# Mutating a minibinder against septation protein SpoVG

The target is septation protein SpoVG, from an unclassified Candidatus Omnitrophota bacterium.

Target sequence: MTVKTLEITVKRIFKIENNDTLKAFVDIAVNDVLLVKGLRIVNGKNGLFVSMPQTLARDDKWYSSVYPLTKEAREEIQEIVLASYNAE

Starting binder: GLVPLYAFYDEDDGENKLALQVDGKKAEVITLDGLAGTEYEYLDDDTEINIITTKDKKTIDKLAKKLKKPGVKLKVKSKKDKHTLTITQKPQ

In silico complex, binder last:
Amino acid sequence: MTVKTLEITVKRIFKIENNDTLKAFVDIAVNDVLLVKGLRIVNGKNGLFVSMPQTLARDDKWYSSVYPLTKEAREEIQEIVLASYNAE
Amino acid sequence: GLVPLYAFYDEDDGENKLALQVDGKKAEVITLDGLAGTEYEYLDDDTEINIITTKDKKTIDKLAKKLKKPGVKLKVKSKKDKHTLTITQKPQ
């Protein structure tokens, strides 16, 4: 049984220093071949978390087309992205 | 170099906004009233294209003026009450 490995590399952190809720945008590479732009570091009720990118569509609604399919993938993305953000 | 642009909904005040950085200064956040759409393209030669559509002509004109610099191509189109800014940025 082959275990799938998700390799996450942070490519850019764009900090927003004067906002209470939104702290940064983050771009990541998945397995060095897929760029995901605009992940968000958000200050929630229970501390910082990572939110998936959203795009404003023509119907004036915000949509995301990036969804981690497993809890493990979501947690790995969050751990790597937050560690990079906290390291500066 | 390239000017990072991110569009988002700001939950703090319920407004659609752009986050950008110009000339290495701290990130600026601009409210775009009537923001109607954003698009992003990444080309094989590392060219980035951001397309912003809004009803706020004055803010689009100010943003186009602020972004006017070498390595950044700007195009503004207007149809009725919608204004589209196309931002083409090349590496180096």

All structures and binding changes here come from a model's predictions, not from measurements.

## A19M

The template, meaning the best design so far, is initially the starting binder. Its A19, on the second strand, rests against the target's F14. Applied to this template, A19M is predicted to disfavor binding. The model cannot place the mutant confidently, and methionine may be too long for a spot that alanine fits.

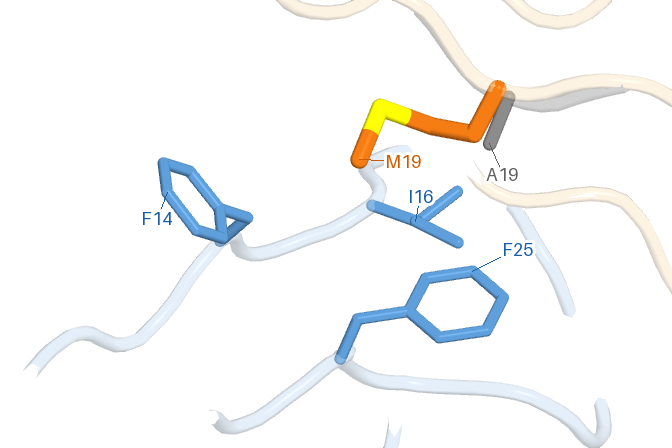
A19M near the target's F14, I16 and F25, with the old side chain gray, the new one orange and target residues blue. These views use one predicted model apiece and draw its polar contacts as dashes; the description keeps to bonds found in a majority of the models.

## N16P, L35F and T38V

The binder's N16 touches and hydrogen-bonds to the target's W62, its loop residue L35 contacts the target's L56, and its T38 has no steady partner. With N16P, L35F and T38V together, the predicted binding is far looser than the template's. No reliable pose emerges. Proline could disrupt the second strand, but the blame cannot be assigned to one mutation.

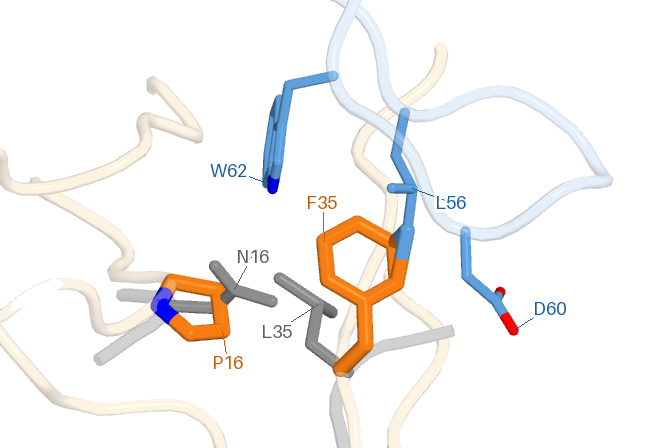
L35F and N16P near the target's L56, D60 and W62.

## Y6L, F8K and E39F

On the binder's first strand, Y6 lies against the target's F14, F25, D27 and G38 and hydrogen-bonds to D27, while F8 meets the target's L22 and F25. Binder E39 makes no lasting contact. Were the binder to take on Y6L, F8K and E39F, the predicted result would be a large loss of binding. The pose becomes uncertain, plausibly because two aromatic rings leave a hydrophobic patch and a charge arrives.

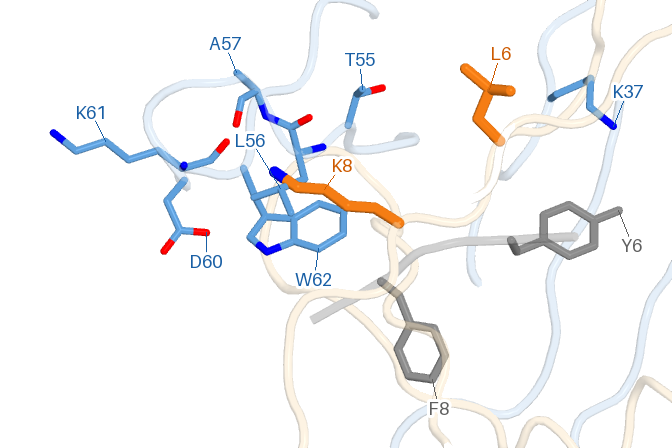
Y6L and F8K, overlaid on the template's pose, with target residues including K37, L56 and W62.

## Y6F

Y6F keeps the binder's ring beside the target's F14 and F25 but removes its hydroxyl. In the model, this disfavors binding. The mutant has no dependable pose, which suggests that the hydroxyl's hydrogen bond to the target's D27 helps fix the binder in place.

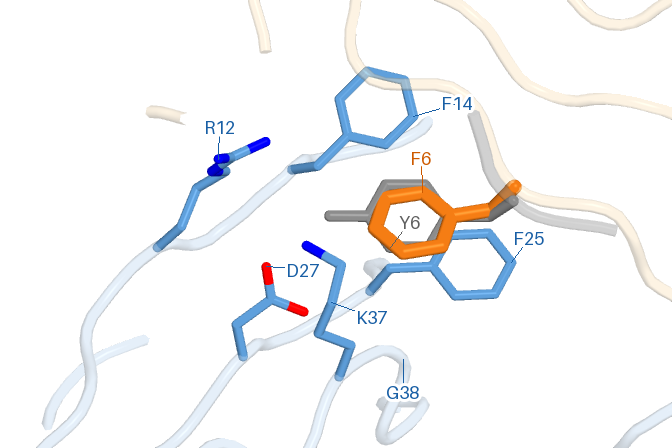
Y6F near the target's F14, F25, D27 and G38.

## F8A

Next is F8A, which removes the ring touching the target's L22 and F25. The mutant is predicted to bind far more loosely than the template. Its placement is uncertain, and a methyl group probably leaves too much of this greasy surface uncovered.

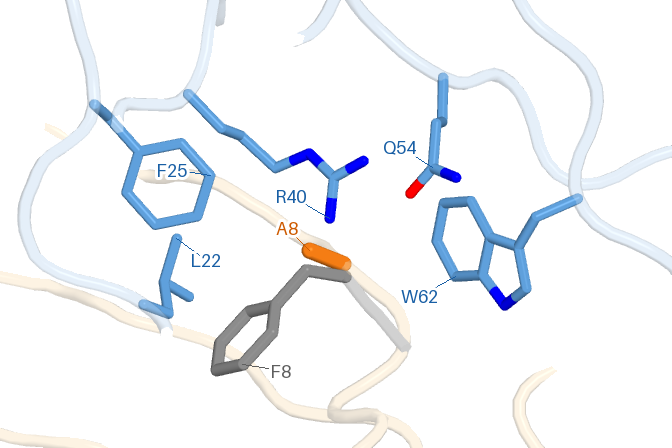
F8A with target residues including L22 and F25.

## K26R

The binder's loop residue K26 only grazes the target's E17. Swapping it for arginine would leave predicted binding about unchanged. R26 forms a salt bridge with E17 and binder L35 reaches the target's D60, but binder Y9 and N16 lose hold of the target's W62. These changes may offset each other, and the template keeps its lysine.

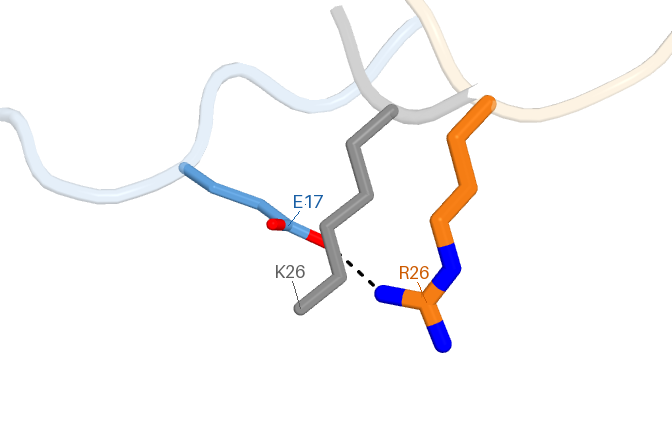
K26R beside the target's E17.

## E39D

E39D shortens an acidic side chain on the binder's fourth strand that has no steady target contact. The mutation is computed to be binding-neutral and is not kept. Aspartate finds no regular partner either, so there seems little to gain or lose.

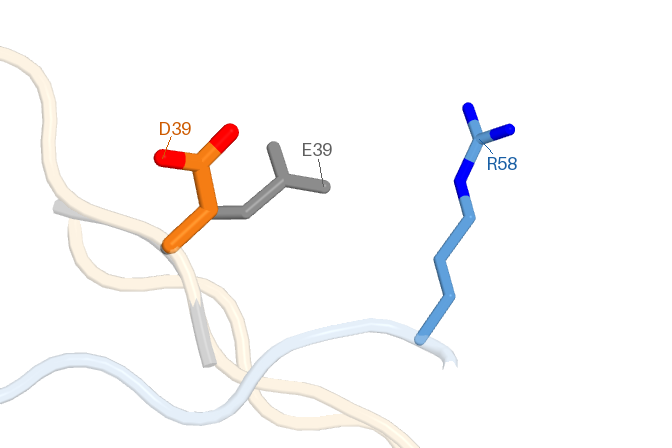
E39D with the target's R58.

## Y6L

Y6L now comes alone, replacing the tyrosine that spans the target's F14, F25, D27 and G38. The resulting binder is expected to be far looser than the template. The model settles on no clear pose. Leucine lacks both ring and hydroxyl, and its larger penalty compared with phenylalanine suggests that both matter.

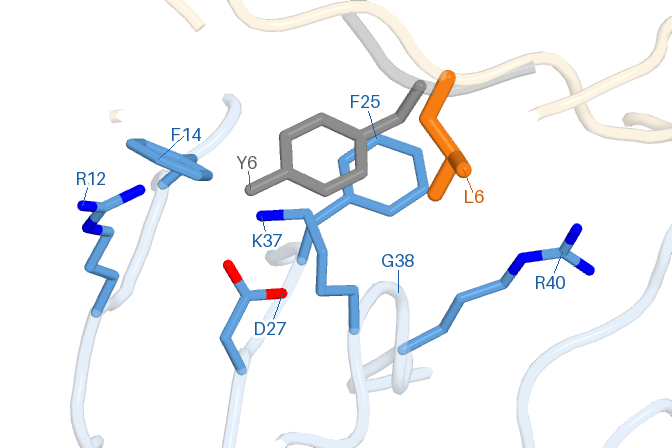
Y6L with target residues including F14, F25, D27 and G38.

## F8V

Were valine to replace the binder's F8 against the target's L22 and F25, the model would expect a large loss of binding. The pose is again unreliable. Valine is hydrophobic and suits strands, but is probably too short to substitute for the ring.

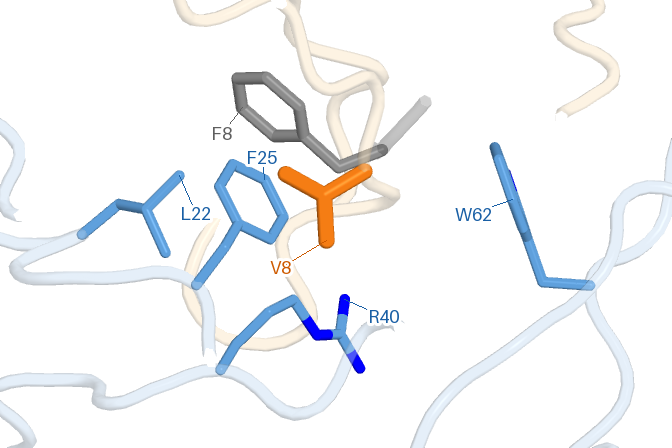
F8V near the target's L22, F25, R40 and W62.

## F8P

F8P puts proline at the same strand position, facing the target's L22 and F25. This strongly disfavors predicted binding, and the mutant cannot be positioned with confidence. Besides losing the ring, the binder loses a backbone NH, which may unsettle the strand.

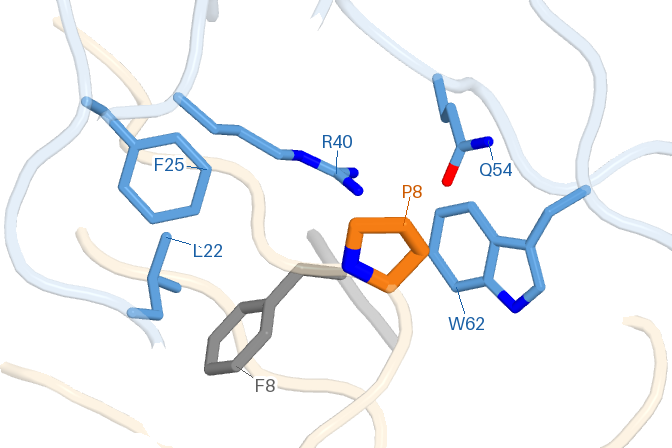
F8P, overlaid on the template's pose, with target residues including L22 and F25.

## P4I

The binder's P4, early in the first strand, sits against the target's R12 and F14. With P4I, the mutant is predicted to bind far more tightly, and it becomes the template. I4 touches the same two residues, so new partners do not explain the gain. Isoleucine may fill the space better, or its preference for strands may steady the segment carrying Y6 and F8.

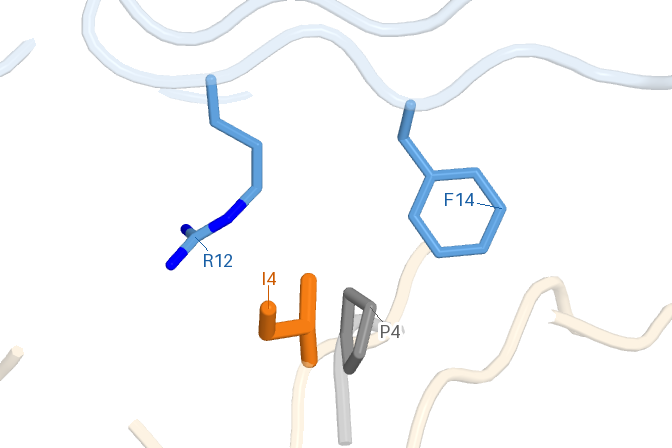
P4I beside the target's R12 and F14.

## Y9R, N16D and L20Y

In the new template, Y9 only brushes the target's W62, N16 no longer has a steady contact, and L20 skims the target's F14. Adding Y9R, N16D and L20Y would improve predicted binding, so all three are carried forward.

R9 hydrogen-bonds to the target's D60 backbone and lies against W62. The binder's D16 hydrogen-bonds to W62, which its L35 now also touches, while its Y20 remains marginal. A better grip around W62 is the likely reason, though no single mutation can be credited.

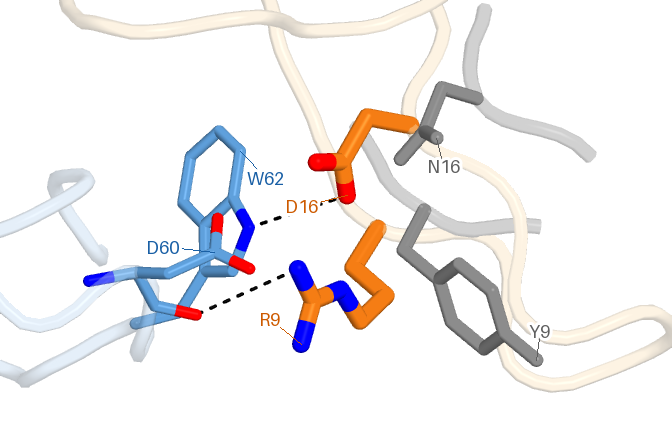
Y9R and N16D near the target's D60 and W62.

## K68Q

K68Q removes a positive charge from a binder loop position with no steady target contact. It is binding-neutral in the model, and the template stays. Glutamine also makes no lasting contact, as fits a position away from the interface.

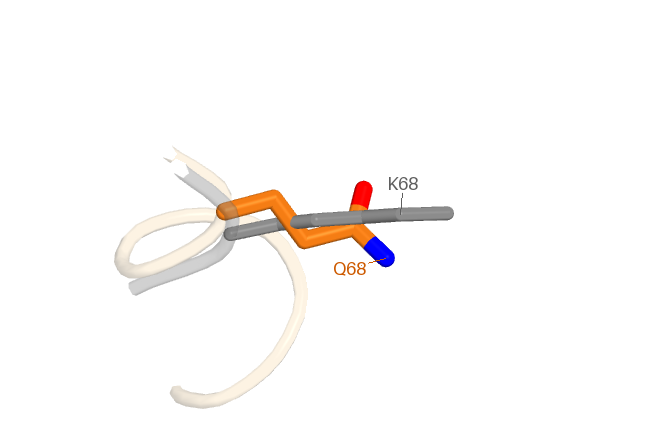
K68Q, with no target residue close enough to draw.

## D12A

The binder's loop residue D12 hydrogen-bonds to the target's T21 and to the backbone of D20 and T21, while pressing close to D20's like charge. The D12A mutant is predicted to bind about as tightly as the template and is not adopted. Alanine gives up those contacts, and relief from charge repulsion may compensate.

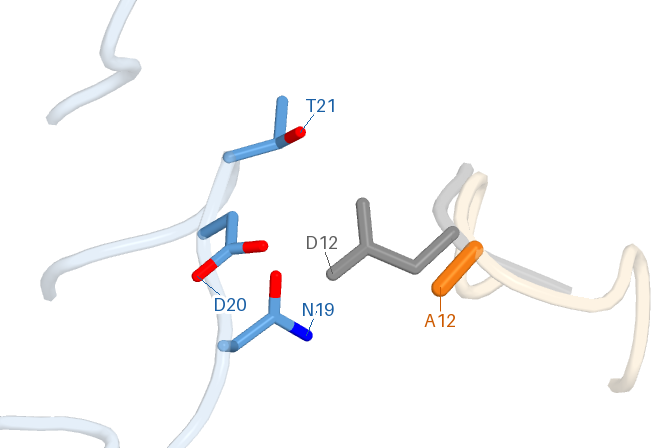
D12A near the target's N19, D20 and T21.

## E41Y, V76K and K77E

The binder's E41, on the fourth strand, and V76 and K77, on the sixth, have no steady target partners. Combining E41Y, V76K and K77E would bring a predicted loss of binding. The new residues gain no stable contacts, and binder R9 loses its hydrogen bond to the target's D60 backbone. The effect is presumably indirect, perhaps through the binder's fold.

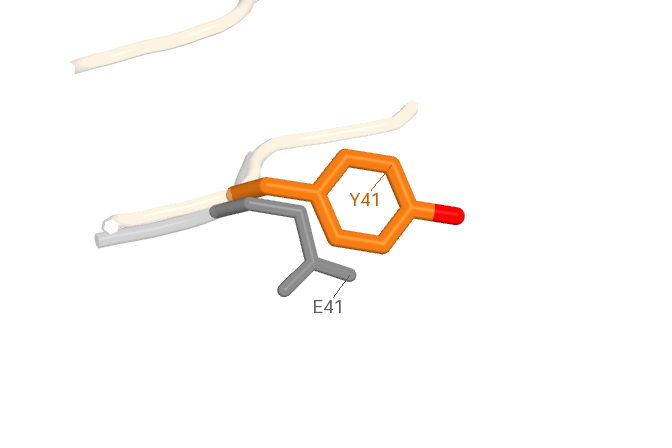
E41Y, with no target residue close enough to draw.

## F8W, Y20I and A27L

The binder's F8 covers the target's L22 and F25, its Y20 grazes the target's F14, and its loop residue A27 rests on F14. Applied together, F8W, Y20I and A27L strongly disfavor predicted binding.

W8 keeps both partners and adds the target's I16, L27 still touches F14, and I20 has no steady contact. However, binder A19 loses F14, and R9 loses its bond to the target's D60. Extra bulk may shift the binder, but the mutations' effects cannot be separated.

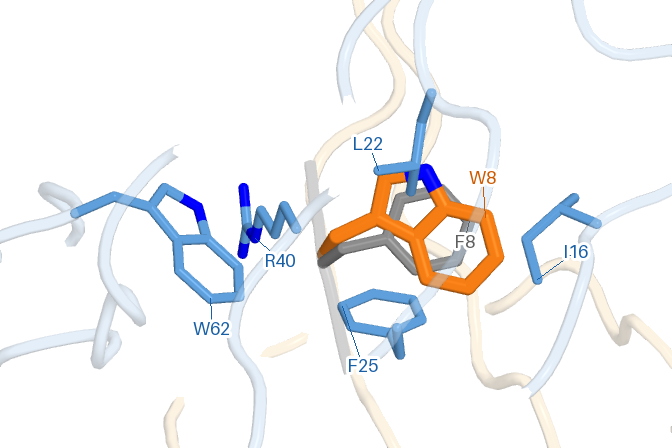
F8W with target residues including I16, L22 and F25.

## F8L

F8L offers the target's L22 and F25 a sizable aliphatic side chain in place of the ring. The mutant is computed to bind far more loosely than the template. L8 still touches both, but binder R9 loses its bond to the target's D60 backbone, and binder D12 loses its contacts with the target's D20. Together with the other substitutions here, this suggests that phenylalanine's size and flat shape help seat the binder.

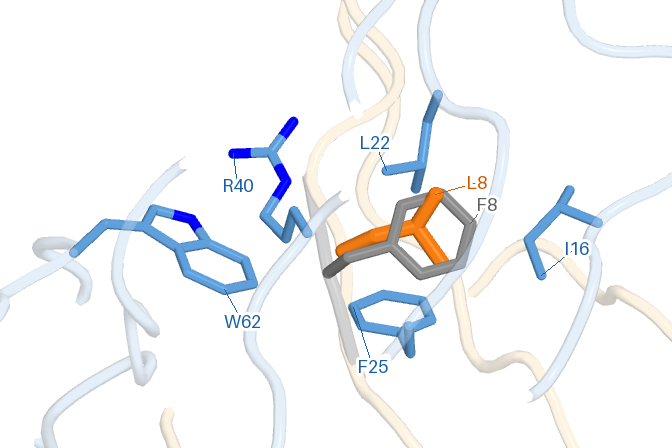
F8L with target residues including L22 and F25.

## What this target wants

The best design carries P4I, Y9R, N16D and L20Y. It has a confidently modelled interface and far better predicted binding than the start.

Final binder: GLVILYAFRDEDDGEDKLAYQVDGKKAEVITLDGLAGTEYEYLDDDTEINIITTKDKKTIDKLAKKLKKPGVKLKVKSKKDKHTLTITQKPQ

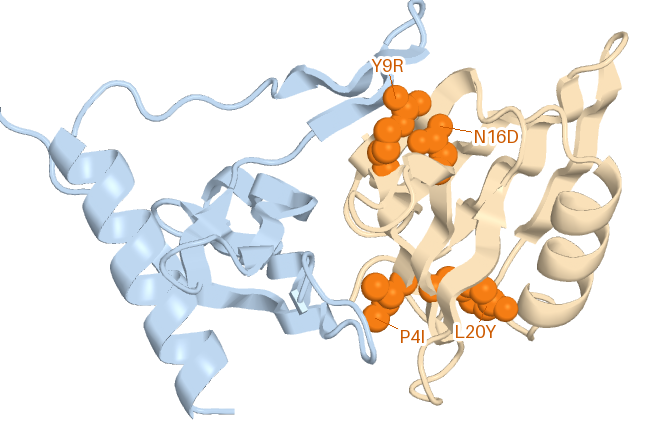
The final complex, with the target pale blue, the binder pale orange and side chains that differ from the start as orange spheres.

The predictions favor an interface built on the binder's first strand: isoleucine at 4 against the target's R12 and F14, tyrosine at 6 covering F14 and F25 and hydrogen-bonding to D27, and phenylalanine at 8 against L22 and F25. Beside the target's F14, small alanine is preferred to methionine at binder position 19. Around the target's D60 and W62, the model favors binder R9 and D16, tested only as a group with Y20.

The predictions argue against removing the hydroxyl or ring at binder position 6, or putting smaller side chains at 8. Individual mutations at binder positions 12, 26, 39 and 68 make little difference, even when one adds a salt bridge. Changes away from the interface still need care, since one such set lowers predicted binding.